Q: The target is a DUF3368 domain-containing protein from Aequorivita.

Target sequence: MDNTIISDTSCLISLDKLGMLHLLKEFYKEITITPEVSLEWGKSVPNWIVETKAQNTKLQSKLESKLGKGEASSIVLALELQPSIVIIDEAKGRKIAKTYNLEIIGTLGILILAFKNGYLDDLENTLLQLKSNGFRVSDILLQKVIDSSKPK

Starting binder: MRRRRRRRRRRSKAELYALYRRFPREALEDMWDDAQDLYGVFKKTGDKDLAKPIKELMEEMEYLF

Structure prediction before any mutation:
Amino acid sequence: MDNTIISDTSCLISLDKLGMLHLLKEFYKEITITPEVSLEWGKSVPNWIVETKAQNTKLQSKLESKLGKGEASSIVLALELQPSIVIIDEAKGRKIAKTYNLEIIGTLGILILAFKNGYLDDLENTLLQLKSNGFRVSDILLQKVIDSSKPK
Amino acid sequence: MRRRRRRRRRRSKAELYALYRRFPREALEDMWDDAQDLYGVFKKTGDKDLAKPIKELMEEMEYLF
């Protein structure tokens, strides 16, 4: 069974800055976003990104007390469209998604899996550029991932 | 080209403190959470070669909490 892949705004921004937004299409084929994420993104979206509105507005309003609108709507939509994976990078949003037993992944995880599966050739340069573009990740974790991706 | 493989020893408590003491506790907690989330992804996909070094980092950091 194929999961519906719901993305928050941060992954779209991070991959676009790398010139690698296409990796989402290559790896996942189709990405779903909420109108709130579309607004935060602020650019036209390619035809393989589908916009879908979450229906549980009460839950969404409750979550908006703790999260941005993009993250809150993405979590609610992921609950409605299971089986699903929600792409979230921000620590609070990830913790809340886990309390709902949602499957989550972050931009870093996507890049590592894309590399493992042959969709990305140079993990080290890509991750260093991701960090230099402002993505929050510790240098220690990043270096650990880079070192482990090398043969031998 | 053959690369010499160094067996990695565990760091002492003093070495761990020196490595991590410049970070505020919230940053260490964020690093732990990020590592745990990656570990969870790679466990679910069955990618043991990716999961193992993340688990080693988490075990190293357990002494800080």

A: Every structure and effect on binding described here comes from computation rather than experiment.

Q: Is Leu19Phe/Tyr20Thr/Leu50Gln predicted to reduce the binder's affinity for the target?

A: Yes, sharply, so the start remains the running best. The binder's Leu19 and Tyr20, in helix 2, rest on the target's Ile140, and its Leu50, in helix 4, on Ile112. The variant has no reliable placement, but polar threonine and glutamine probably cover these greasy side chains poorly.

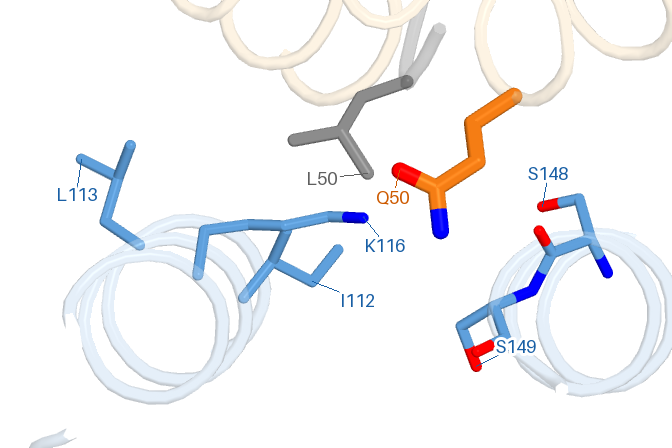
Leu50Gln near the target's Ile112 and Lys116, with the old side chain gray, the new one orange and target residues blue. Here and below, any dashes link polar atoms that lie close in one sampled model; the text follows the consensus of the predictions, so the two can differ.

Q: Is Ala18Glu/Thr45Ser/Ile54Met predicted to be beneficial, detrimental or neutral?

A: Beneficial, and it becomes the running best. In helix 4, Ile54 only grazes the target's Leu141 and Val145, whereas the longer, flexible methionine settles against Val145. That may help, though no swap is isolated. Ser45 loosens contact with the target's Leu113, and position 18 stays off the interface.

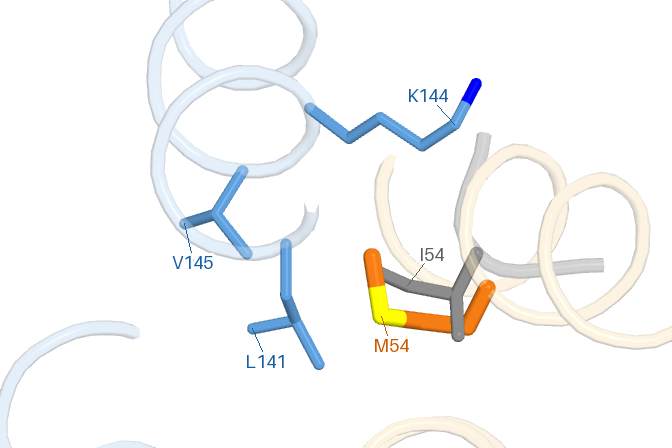
Ile54Met beside the target's Leu141, Lys144 and Val145.

Q: What is the predicted verdict on Asp33Tyr/Lys44Ile/Glu60Tyr?

A: Very unfavourable, with no dependable model of the complex. The binder's Asp33, Lys44 and Glu60 form salt bridges with the target's Lys95, Glu103 and Lys144, respectively. Uncharged replacements cannot make these pairs, a plausible cause of the decline.

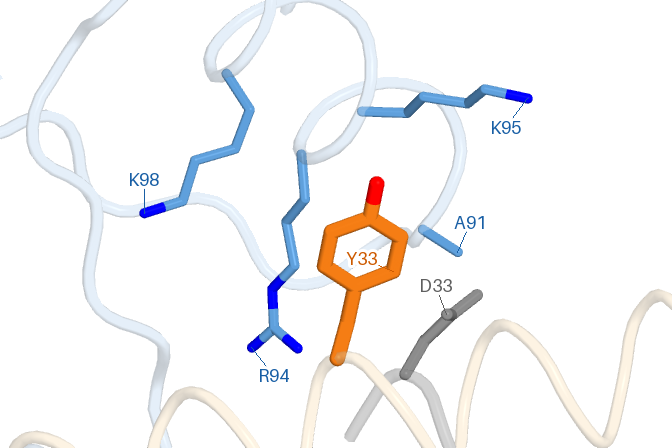
Asp33Tyr near the target's Arg94, Lys95 and Lys98.

Q: Should I expect Asp30Glu/Val41Ile/Asp49Arg to boost binding?

A: No, expect a steep decline. Glu30 gains a salt bridge to the target's Arg136, Arg49 hydrogen-bonds to its Lys150 backbone, and Ile41 keeps valine's contacts with its Ile105 and Leu113. However, the binder's Phe42 and Leu50 slip off Leu113 and Ile112, so extra bulk at 41 may disturb neighbouring packing.

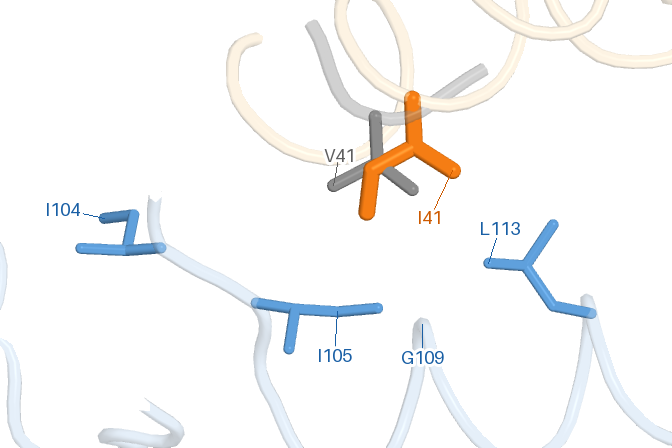
Val41Ile beside the target's Ile105, Gly109 and Leu113.

Q: Compared with the running best, does Ala35Pro/Leu38Asn improve predicted binding?

A: No, it falls heavily, and the pose is uncertain. In helix 3, Leu38 lies against the target's Leu108 and Leu141, and Ala35 skims Leu141. Asparagine would put a polar group into that oily patch, while proline could kink the helix.

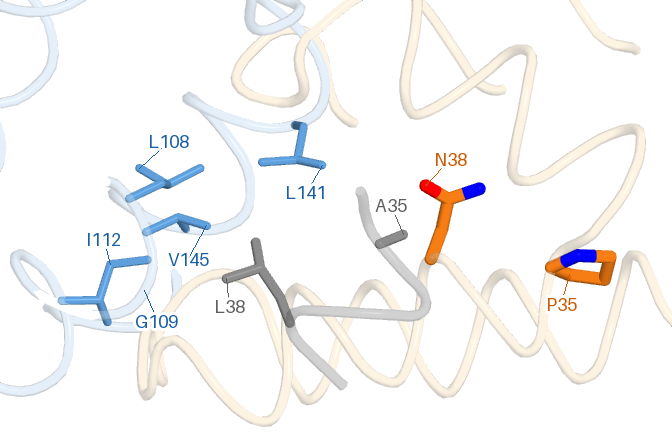
Leu38Asn/Ala35Pro overlaid on the earlier design's pose, near the target's Leu108, Ile112 and Leu141.

Q: Is Phe42Ala/Asp47Glu modelled as a poorer binder than the running best?

A: No, about equivalent, and it is not carried forward. Alanine gives up Phe42's packing on the target's Ile112 and Leu113. Meanwhile Glu47, in the loop after helix 3, forms a salt bridge with the target's Lys116, and the binder's Leu38 picks up Ile112. These gains may offset the loss.

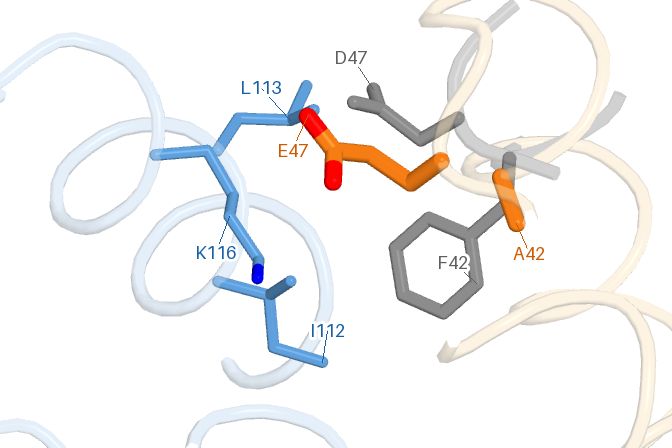
Asp47Glu/Phe42Ala beside the target's Ile112, Leu113 and Lys116.

Q: Does Ala35Leu/Phe42Val lower the computed affinity?

A: Yes, greatly, leaving no trustworthy pose. Valine shrinks the side chain facing the target's Ile112 and Leu113, but even alanine is tolerated there alongside Glu47. Crowding by Leu35 near the target's Leu141 is another possibility; position 35 fares badly with both replacements.

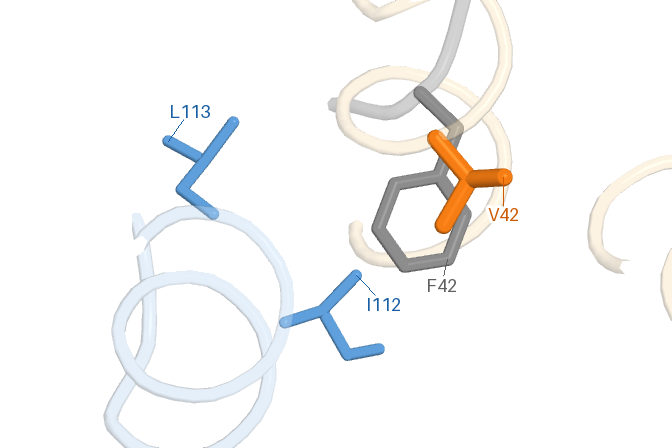
Phe42Val beside the target's Ile112 and Leu113.

Q: Which label fits the prediction for Leu16Ile/Asp47Glu/Asp49Glu?

A: Beneficial, making this the running best. Asp47 hardly reaches the target's Lys116, while glutamate, a carbon longer, lies against it. Position 16 makes no lasting target contact, and 49 still only brushes the target's Ser148. Glu47 is the visible gain, but cannot take sole credit.

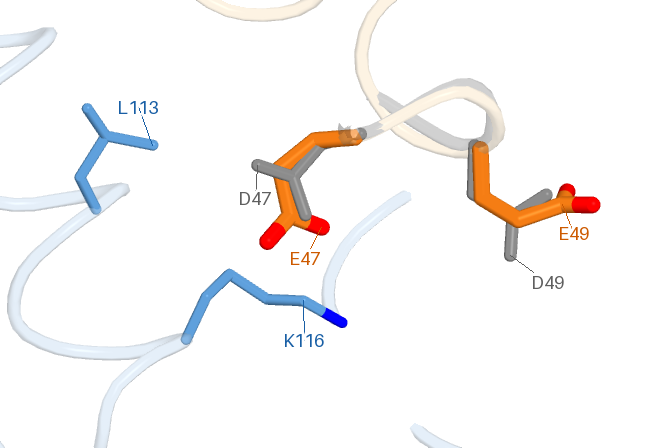
Asp47Glu/Asp49Glu, with the target's Leu113 and Lys116.

Q: What verdict do the predictions give Met31His/Asp34Met/Val41Tyr?

A: Strongly unfavourable. In helix 3, His31 hydrogen-bonds to the target's Ser138 backbone but loses methionine's contact with Ile140. Met34 spreads over nonpolar target residues, including Leu108 and Phe135, while surrendering the Arg136 salt bridge. Tyr41 reaches the target's Gly106 backbone but leaves Leu113. The new contacts apparently do not repay those lost.

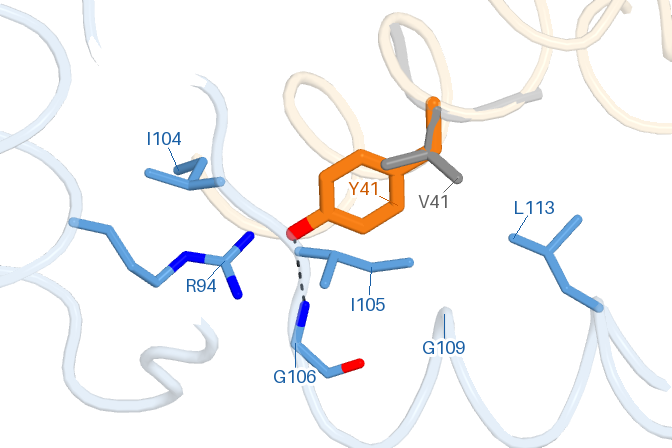
Val41Tyr near the target's Ile105, Gly106, Gly109 and Leu113.

Q: Is a boost in binding expected from Met31Ala/Ser45Tyr/Leu50Tyr?

A: No, a large drop. Ala31 loses the target's Ser138, and Tyr45 only skims its Ile85 and Glu103. Leu50 nestles among the target's Ile112, Lys116, Ser148 and Ser149, whereas tyrosine loses the serines. A rigid ring may fit that niche less well.

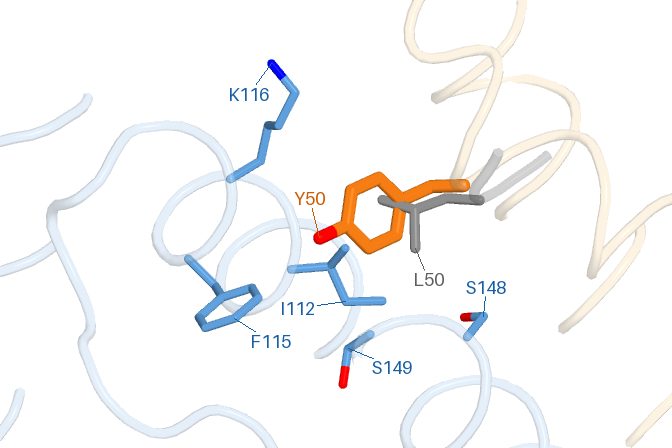
Leu50Tyr among the target's Ile112, Lys116, Ser148 and Ser149.

Q: Does Leu38Arg/Leu50Glu/Met54Trp improve on the running best's modelled binding?

A: No, it is far weaker, with no credible placement. Leu38 and Leu50 cover the target's Leu108, Leu141 and Ile112, where burying charges would be costly. Tryptophan may also be too large for methionine's spot against the target's Leu141 and Val145.

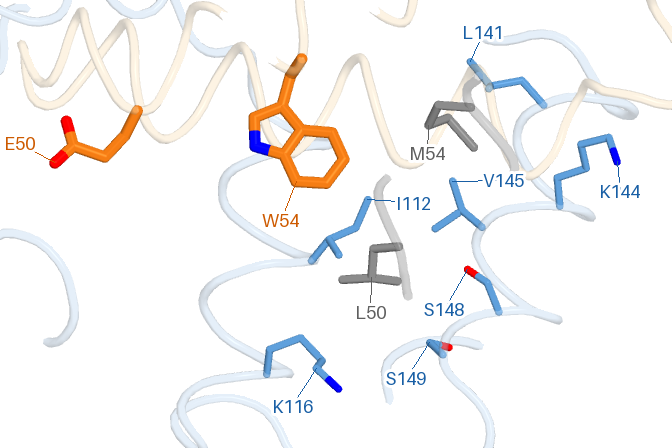
Leu50Glu/Met54Trp overlaid on the earlier design's pose, near the target's Ile112, Leu141 and Val145.

Q: Is Val41Arg/Pro53Gln predicted to be a poorer binder?

A: Yes, much poorer, and its position on the target is unresolved. Pro53 has only glancing contact with the target's Lys144 and Ser148. The likelier cause is a long, charged arginine where compact Val41 meets the target's Ile105 and Leu113.

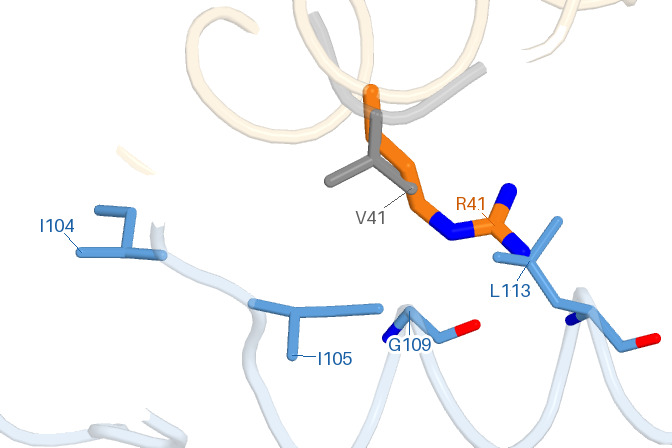
Val41Arg overlaid on the earlier design's pose, near the target's Ile105 and Leu113.

Q: Does Lys44His/Met54Phe reduce predicted affinity?

A: Yes, substantially. Histidine, shorter and mostly uncharged, loses Lys44's salt bridge to the target's Glu103. Phe54 still meets the target's Leu141 and Val145, but the binder's Leu19 and Val41 lose Ile140 and Leu113, hinting that the ring shifts the fit.

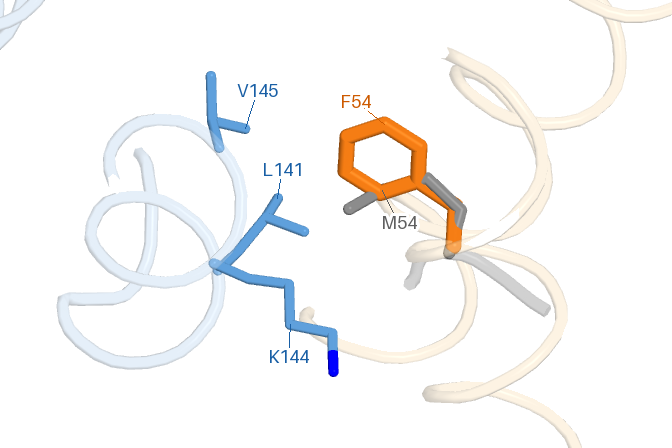
Met54Phe beside the target's Leu141, Lys144 and Val145.

Q: How would you label the computed effect of Glu47Asp/Pro53Ala/Met54Ile?

A: Neutral, so the running best stands. Restoring Asp47 and Ile54 weakens contact with the target's Lys116, Leu141 and Val145. Ala53 touches as lightly as proline, but the binder's Glu56 gains a salt bridge to the target's Lys144, perhaps compensating.

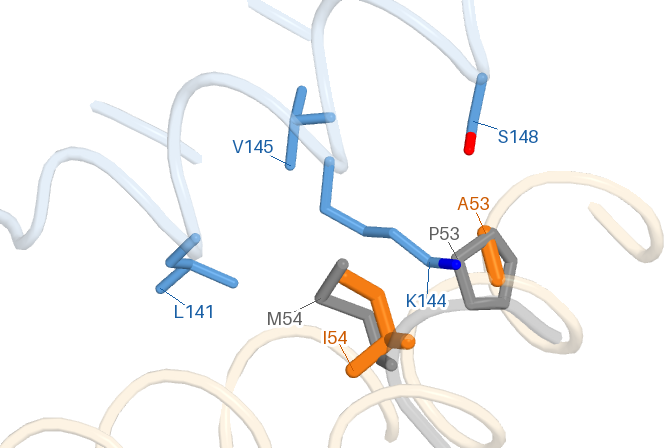
Met54Ile/Pro53Ala near the target's Leu141, Lys144, Val145 and Ser148.

Q: What is the predicted verdict for Lys52Asp/Pro53Ala?

A: Favourable; binding goes up, and this becomes the running best. Ala53 now rests on the target's Lys144, which the binder's Met54 and Glu56 also engage, although Met54 leaves Leu141. Removing proline may let helix 4 sit differently. Position 52 stays off the interface, but its charge reversal could contribute.

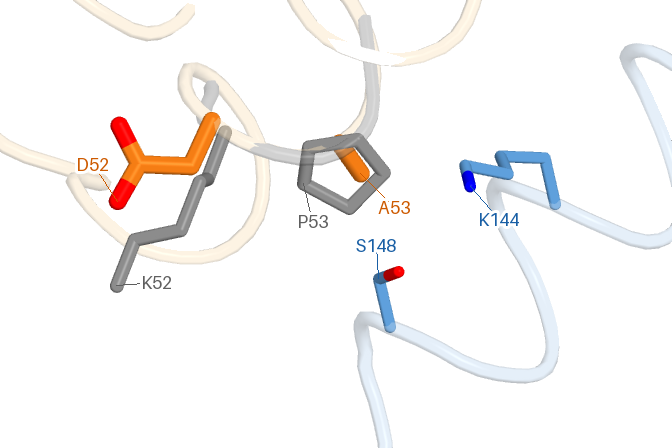
Pro53Ala/Lys52Asp, with the target's Lys144 and Ser148.

Q: Should I expect stronger binding from Tyr20Gln/Asp34Glu/Leu50Arg?

A: No, expect a severe decline, with no convincing pose. Glu34 retains the charge that pairs with the target's Arg136. The other swaps look more disruptive: Gln20 removes the ring against the target's Ile140, and Arg50 brings positive charge beside its Ile112 and Lys116.

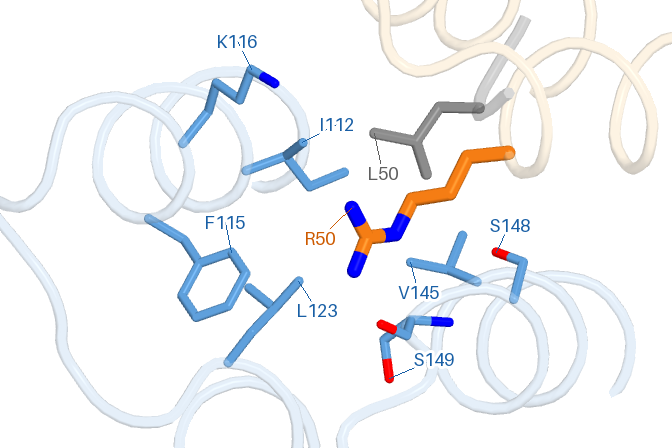
Leu50Arg among the target's Ile112, Lys116, Ser148 and Ser149.

Q: Against the running best, is predicted binding improved by Asp30Glu/Gly40Thr/Val41Phe?

A: No, it declines. Glu30 leans on the target's Ala91, and position 40 stays clear of the target. Phe41 adds the target's Gly109 to valine's contacts, but the binder's Phe42 and Ser45 lose Leu113. Again, a larger residue at 41 seems to displace its neighbours.

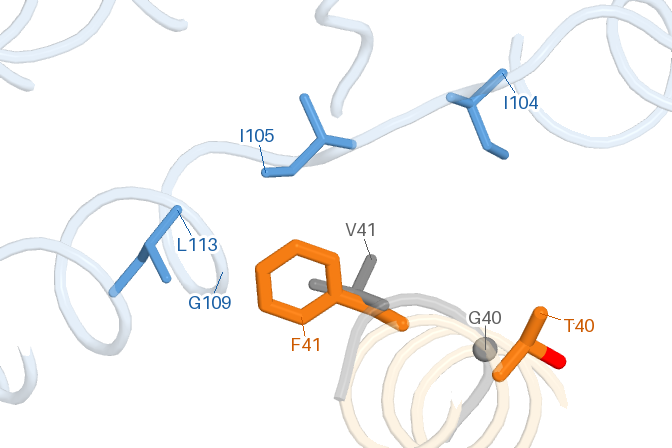
Val41Phe/Gly40Thr near the target's Ile105, Gly109 and Leu113.

Q: Is Tyr20Val/Lys44Arg/Ala53Asp a poorer binder in the predictions?

A: Yes, poorer. Arg44 keeps the salt bridge to the target's Glu103 and adds a hydrogen bond to its Ile104 backbone. Asp53 trades the target's Lys144 for a hydrogen bond to Ser148. But Val20 falls short of the target's Ile140, and Leu50 leaves Ile112; the lost packing may outweigh the polar gains.

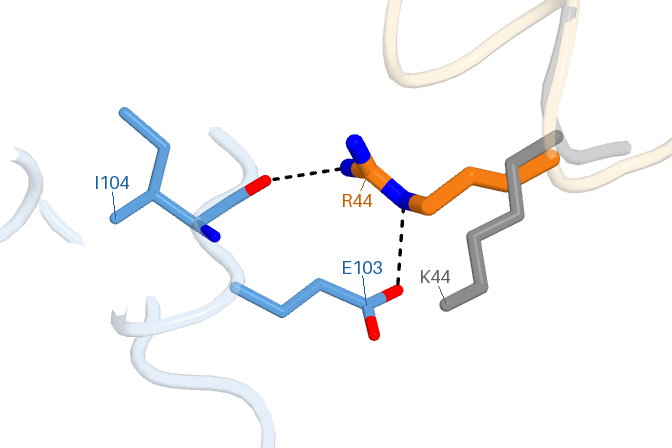
Lys44Arg beside the target's Glu103 and Ile104.

Q: Is Arg11Leu/Glu49Arg expected to reduce affinity?

A: No, it stays about level, so the swaps are not kept. Loop position 11 has no stable target contact either way. Arg49 hydrogen-bonds to the backbone of the target's Asp147 and Lys150, but approaches the like-charged Lys152, while the binder's Ala53 and Met54 lose Lys144. These effects may cancel.

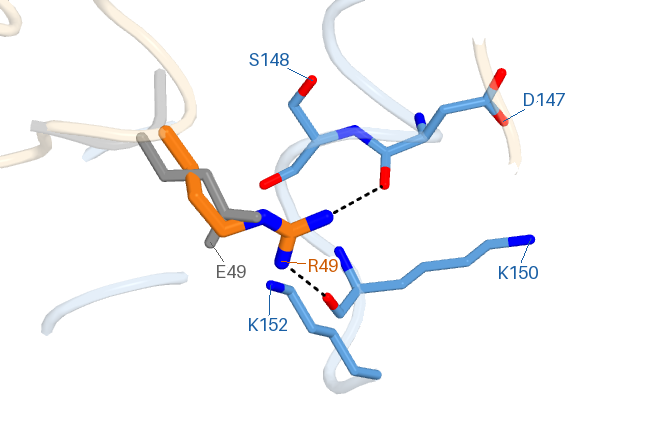
Glu49Arg near the target's Asp147, Ser148, Lys150 and Lys152.

Q: Which design is best overall?

A: The one carrying Leu16Ile/Ala18Glu/Thr45Ser/Asp47Glu/Asp49Glu/Lys52Asp/Pro53Ala/Ile54Met. It is predicted to bind far better than the start, with a confidently modelled interface.

Final binder: MRRRRRRRRRRSKAEIYELYRRFPREALEDMWDDAQDLYGVFKKSGEKELADAMKELMEEMEYLF

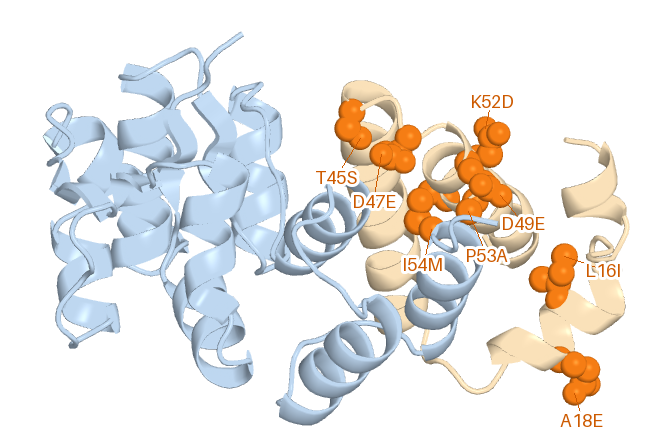
The final complex, with the target pale blue, the binder pale orange and side chains that differ from the start as orange spheres.

Q: What does this target want from a binder?

A: The predictions favour a close-fitting nonpolar centre, though grouped swaps make each position's role an inference. That means binder Leu38 against the target's Leu108 and Leu141, compact Val41 against Ile105 and Leu113, Leu50 against Ile112, and Leu19 and Tyr20 against Ile140. Flexible methionines suit positions 31 and 54, and small alanine suits 53. Phe42 adds packing but appears more dispensable.

Around that centre, they favour complementary charges: binder Asp33, Asp34, Asp37, Glu47 and Glu56 facing the target's Lys95, Arg136, Arg94 and Lys98, Lys116, and Lys144, respectively, with a positive residue at 44 for the target's Glu103.

They disfavour polar or charged residues at 38 and 50, anything larger than valine at 41, proline or leucine at 35, aromatic rings at 50 or 54, and giving up Tyr20's ring or established salt bridges.